The target was a TfoX C-terminal domain-containing protein from Planctomycetia.

Target sequence, possibly one domain of the protein: MTADLPIESLRNLGPKSGQWLRKAGITTIAELERLGPVVAFRLVKQHQPKASLNLLWAMAAGLKGKDWRKLTAKEKDRLRKEVEE

Starting minibinder: SARAERFAAYLSAARRVLAMTQEPKRKGEDRKGSRKLLMFLIRRLKRVAAPDELPALRELVEGAKRV

Here is the predicted structure of the unmutated complex.
Amino acid sequence: MTADLPIESLRNLGPKSGQWLRKAGITTIAELERLGPVVAFRLVKQHQPKASLNLLWAMAAGLKGKDWRKLTAKEKDRLRKEVEE
Amino acid sequence: SARAERFAAYLSAARRVLAMTQEPKRKGEDRKGSRKLLMFLIRRLKRVAAPDELPALRELVEGAKRV
């Protein structure tokens, strides 16, 4: 069985973003994957209003195993619009 | 299953948001944004709910009407 890896081990995340996600109740990569990056971002914003879209990019790319700088403009636009629903 | 795990994750998140909105408003809290997130989660839950999950969803929806 795969173990639920701690949220801090996700690519693109640092200690600060890990702390924010834990405070929002998200402690493993599997949990983040089930919620998706948009829901997770909105949960973080409830406790950390200063969280920027960079966090959204970091999570979305990290769940794909890639550097957040490799997200396309199309992907970013879709995520941004989904956040604003 | 992946669907059931997603439902459980969304439900758990929605219950936490609901619990927060049932408390006295705290300084700096965005209560309007919290209600929007709760409604968004309810919409997602409705799309994936299996018949045996409907009672939990109904309870959540009823709680949301009171905040």

Every structure and effect on binding described here came from computation, not experiment.

## Variant 1: R31H/F40I

R31H/F40I outperformed the starting design in silico and became the parent sequence. Binder loop position 31 made no steady contact either way. On helix 2, I40 packed against target R42, whereas F40 had rested on target E85, which now formed a salt bridge with binder R43. Neither mutation could be credited alone.

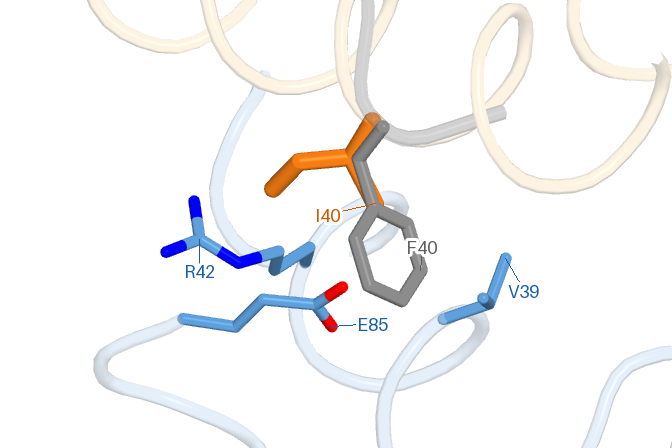
F40I beside target V39, R42 and E85, with the old side chain gray, the new one orange and target residues blue. These views use one predicted model apiece and draw its polar contacts as dashes; a bond that most other predictions lack is treated as absent in the text.

## Variant 2: Y10Q/E53D

Y10Q/E53D was predicted to be damaging. Y10, on helix 1, had packed against target L35, but glutamine found no steady partner. The binder shifted, and its E5 and A9 lost their contacts with target R34. Position 53, on helix 3, stayed off the interface, making Y10Q the likelier cause.

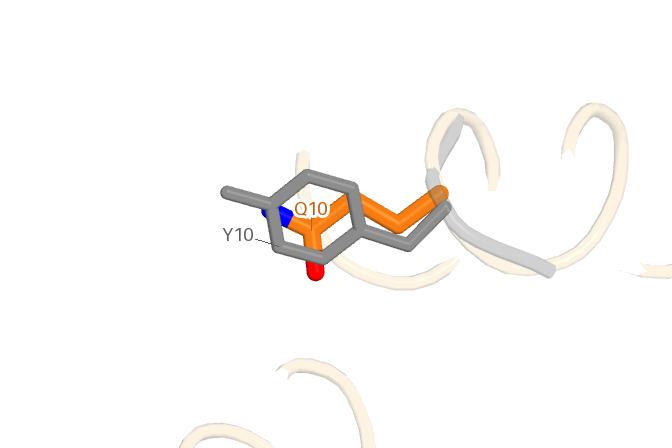
Y10Q, with the old binder overlaid on the new pose and no target residue near enough to draw.

## Variant 3: Y10Q/K36R

Y10Q/K36R badly underperformed the parent sequence in silico. Both new side chains hydrogen-bonded to the target backbone, Q10 at L35 and R36 at E84 and E85. However, R36 kept a positive charge near target R42, and binder A9 and I40 each lost packing, which may have outweighed the new bonds.

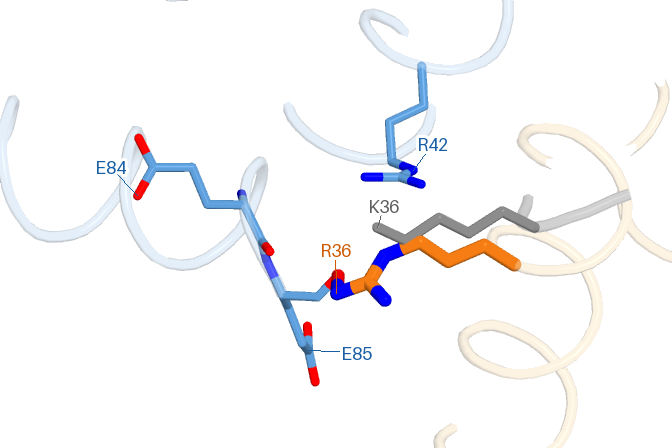
K36R with target R42, E84 and E85.

## Variant 4: Y10Q/M20E

Y10Q/M20E was predicted to be highly damaging. Q10 again bonded to the backbone of target L35. Farther along helix 1, M20 had lain against target Q46 and H47, which glutamate only grazed. That lost packing may have contributed, along with a broken salt bridge between binder E5 and target R34.

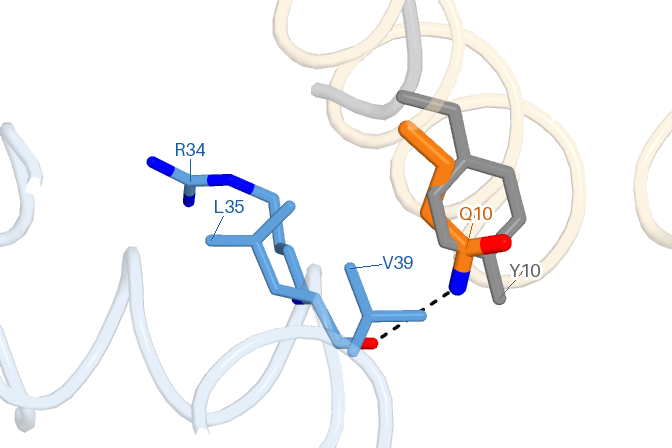
Y10Q with target R34, L35 and V39.

## Variant 5: L37R/R44M

L37R/R44M underperformed severely in silico and could not be placed reliably on the target. On the parent's helix 2, L37 had nestled against target R42, L43 and Q46, while R44 paired with target E82 and E85. The mutations probably put a positive charge beside target R42 while removing one that suited the glutamates.

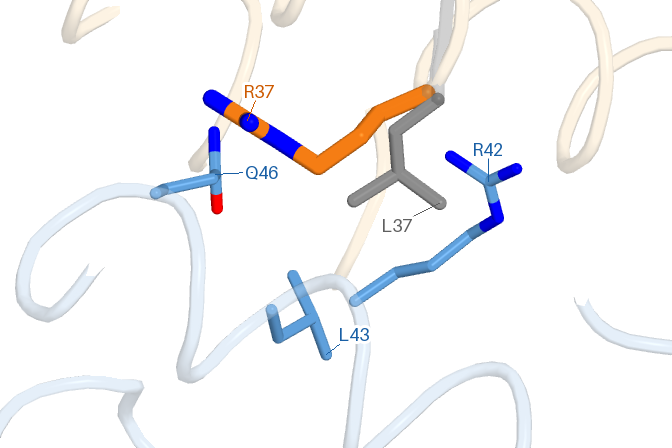
L37R overlaid on the parent's pose, with target R42, L43 and Q46.

## Variant 6: L37F/L41A

L37F/L41A was predicted to be very damaging, and no dependable pose emerged. Binder L41 had covered target V39, next to the patch held by binder L37. A rigid ring may have crowded one site while alanine left the other underfilled, so staying hydrophobic was apparently not enough.

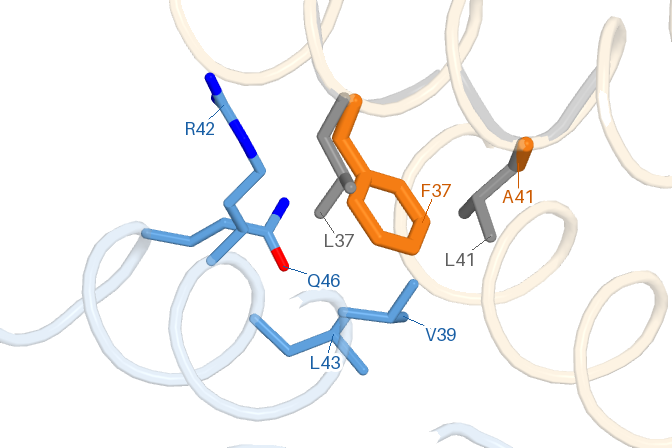
L37F/L41A overlaid on the parent's pose, with target V39, R42, L43 and Q46.

## Variant 7: R6N/I40M

In silico, R6N/I40M underperformed by a wide margin. Binder position 6 only brushed target R34 before and after. Flexible methionine made just glancing contact with target V39 and R42, where isoleucine had packed on the latter, and binder A9 lost target L35. Looser packing was a plausible cause.

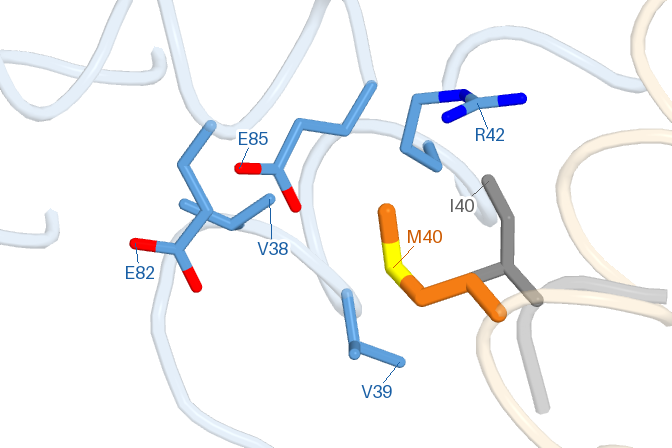
I40M with target V38, V39, R42, E82 and E85.

## Variant 8: Y10H/R16E

Y10H/R16E was predicted to be strongly damaging. Unlike the largely unengaged R16, E16 formed a salt bridge with target R34, but it also approached the like-charged target E31. Histidine lost tyrosine's contact with target L35, and the binder shifted. The new bridge seemingly could not compensate for a displaced helix 1.

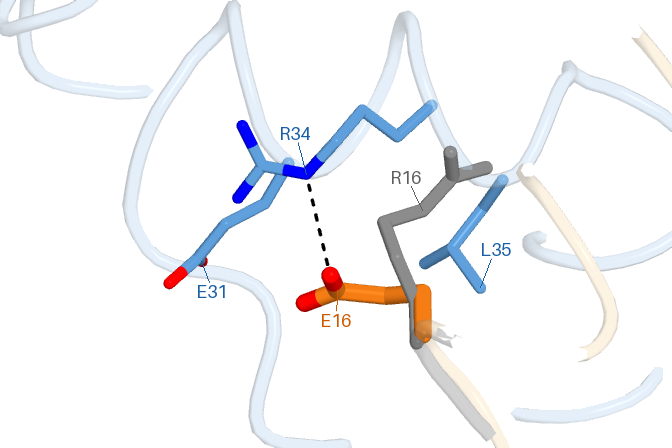
R16E with target E31, R34 and L35, the old binder overlaid on the new pose.

## Variant 9: M20P/K36E

With M20P/K36E, the binder greatly underperformed in silico. E36 replaced a like-charge encounter with a salt bridge to target R42, ordinarily a good trade. Proline, however, gave up M20's packing on target Q46 and H47, and it tends to disrupt helices. Those costs probably masked any benefit.

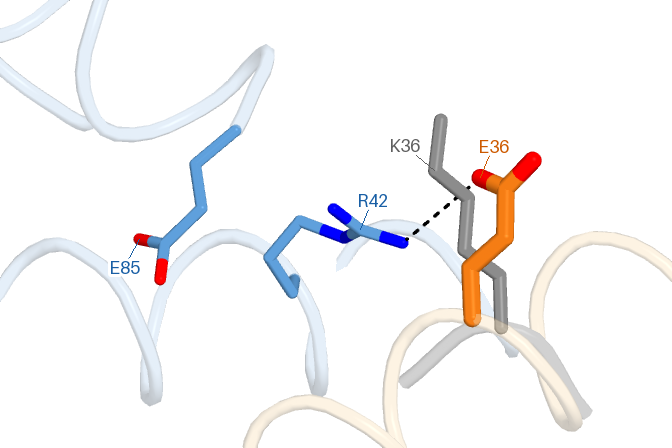
K36E with target R42 and E85.

## Variant 10: R6H/L37P

R6H/L37P was predicted to be severely damaging. The binder adopted a different pose: position 37 moved from target R42, L43 and Q46 to E31, R34 and L35, while position 6 went roughly the opposite way. Proline lacks the backbone NH that helices rely on and likely distorted helix 2.

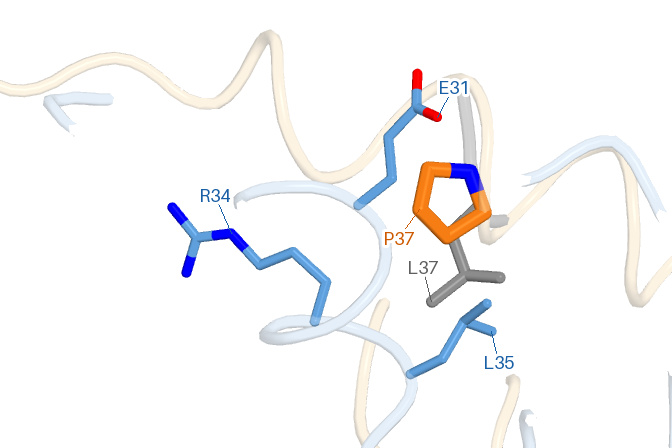
L37P with target E31, R34 and L35, the old binder overlaid on the new pose.

## Variant 11: Y10L/E29S

Y10L/E29S underperformed in silico. Leucine preserved the packing on target L35, while serine dropped the binder loop's faint contact with target Q46 and H47. Binder A9 also lost target L35 and binder M20 lost target H47, suggesting that helix 1 sat less snugly.

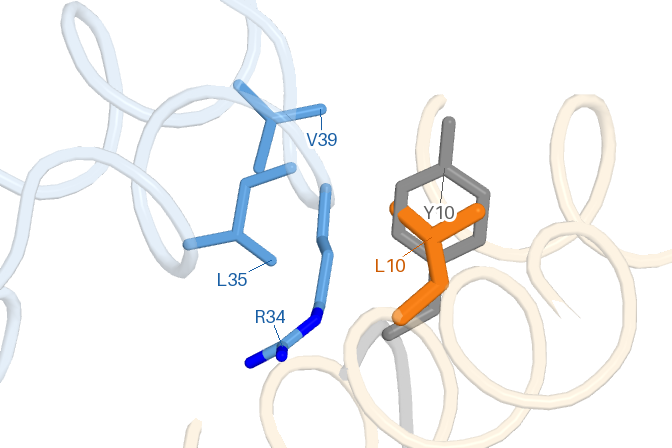
Y10L with target R34, L35 and V39.

## Variant 12: E29Y/S34N

The prediction for E29Y/S34N was a damaging effect. On helix 2, asparagine kept serine's hydrogen bond to target Q46. Tyrosine found no steady partner, but binder E29 had hardly reached the target anyway. The contacts offered no clear explanation.

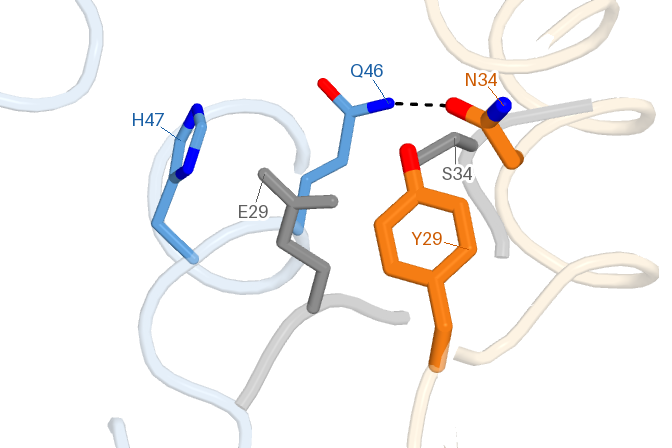
E29Y/S34N with target Q46 and H47.

## Variant 13: R6K/R43A

R6K/R43A underperformed the parent sequence in silico. Lysine skimmed target R34 much as arginine had. Alanine, meanwhile, removed the salt bridge from binder R43 to target E85, the more likely source of the decline.

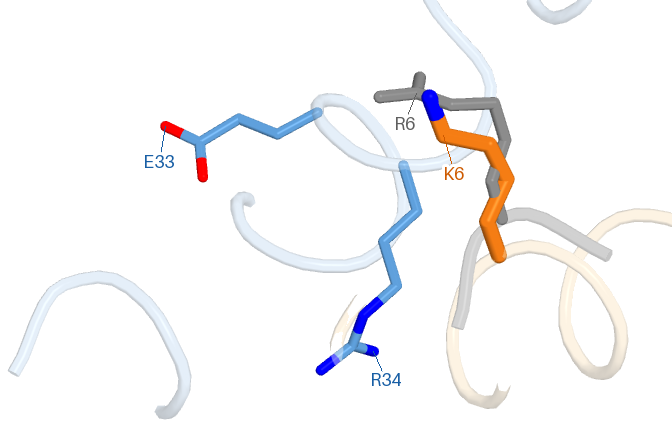
R6K with target E33 and R34.

## Variant 14: Y10G/M20A

Y10G/M20A was predicted to be very damaging and yielded no trustworthy pose. It stripped helix 1 of the side chains that had packed against target L35, Q46 and H47. Glycine's flexibility may also have weakened the helix itself.

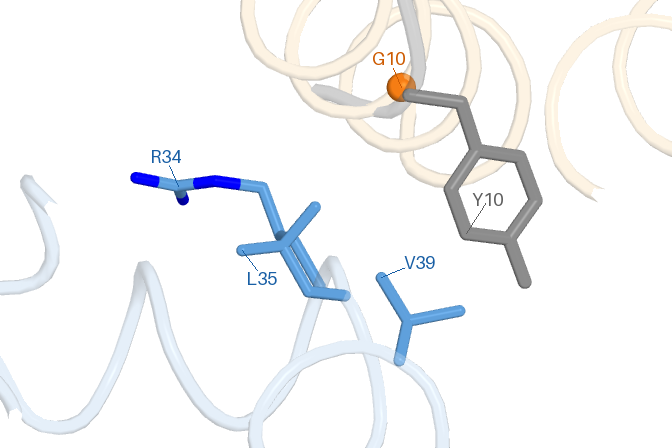
Y10G with target R34, L35 and V39.

## Variant 15: P24Q/I40F

P24Q/I40F was predicted to be advantageous, and both mutations entered the parent sequence. The restored F40 spanned target V39, R42 and E85, and binder R47 gained a salt bridge to that glutamate. Q24 only brushed target Q46, where proline had made no contact, though removing proline may have relaxed helix 1. Since variant 1 had improved with the reverse swap at position 40, the ring could not be credited alone.

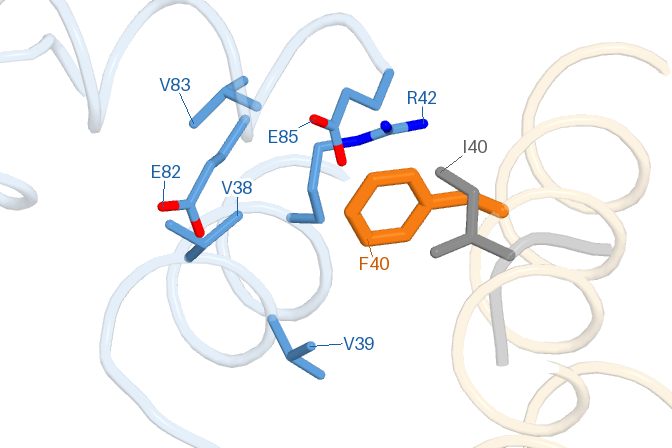
I40F with target V38, V39, R42, E82, V83 and E85.

## Variant 16: Y10Q/M20E

Y10Q/M20E outperformed the new parent sequence in silico and was carried forward. Q10 retained tyrosine's packing on target L35 and V39 and added hydrogen bonds to the target backbone at R34 and L35. E20 traded methionine's packing on target Q46 for a hydrogen bond to target H47, and binder F40 gained target V38 and V83.

The same pair had been predicted to be highly damaging in variant 4. Only P24Q/I40F separated the two backgrounds, so those mutations perhaps positioned the polar side chains to bond more effectively.

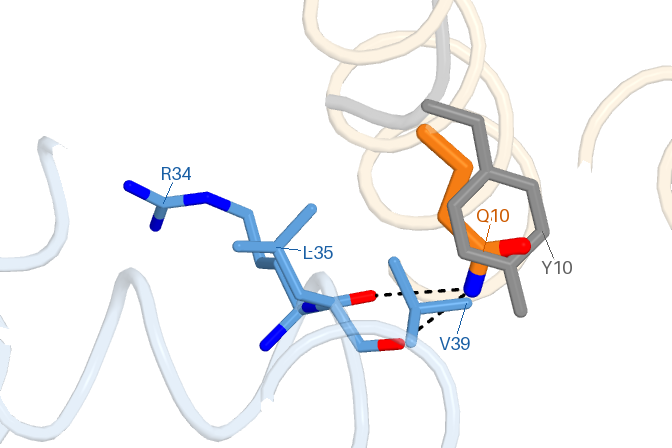
Y10Q with target R34, L35 and V39.

## Variant 17: Q10K/F40W

Q10K/F40W was predicted to be tolerated, with essentially no change, and was not kept. Lysine still packed on target L35 and V39 but lacked glutamine's backbone bonds. Tryptophan gained target V39 while losing V83 and E85. Renewed packing by binder A9 and A13 may have balanced the losses.

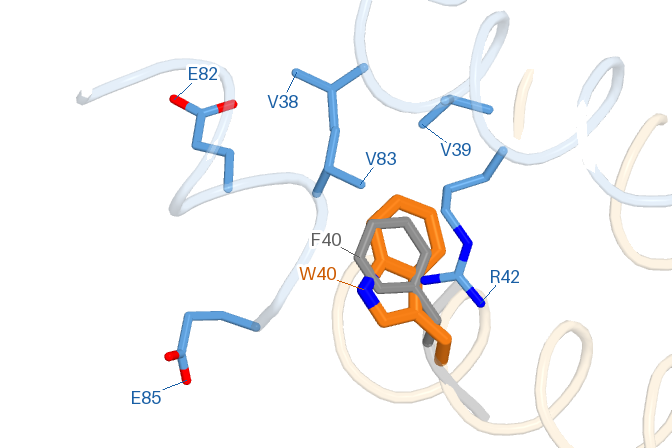
F40W with target V38, V39, R42, E82, V83 and E85.

## What the target wants from a binder

The best design was variant 16, which carried Y10Q/M20E/P24Q/R31H and far outperformed the starting design in silico, with a confidently modelled interface.

Final sequence: SARAERFAAQLSAARRVLAETQEQKRKGEDHKGSRKLLMFLIRRLKRVAAPDELPALRELVEGAKRV

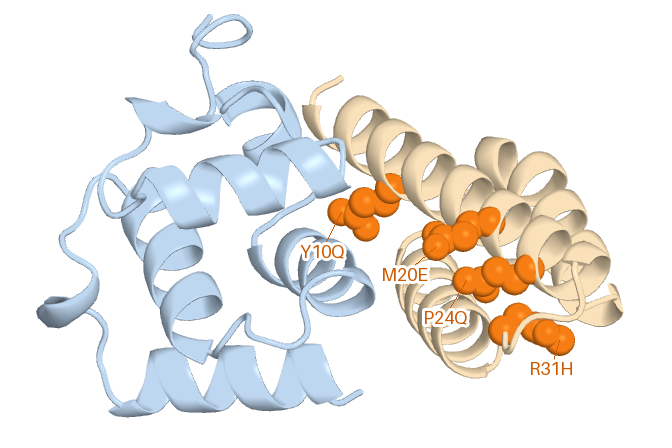
The final complex, with the target pale blue, the binder pale orange and side chains that differ from the start as orange spheres.

The predictions favored a hydrophobic center on binder helix 2: leucines at 37 and 41 against target V39, R42 and Q46, and a bulky residue at 40, phenylalanine in the best design. Beside it, they favored arginines at binder positions 43, 44 and 47, facing the acidic target E82 and E85.

On helix 1, binder R6 and A9 rested against target R34. Binder position 10 appeared to need a side chain that could pack on target L35 and V39, and position 20 one that could reach target Q46 or H47. Glutamine and glutamate were favored there as a pair, but only once Q24 and F40 were present.

The predictions disfavored variants that put proline into these helices, replaced the central leucines, removed binder R43 or R44, or cut back positions 10 and 20. All mutations came in pairs, so these assignments remain inferences. New salt bridges and hydrogen bonds were not sufficient for a predicted gain, and their value appeared to depend on the packing around them.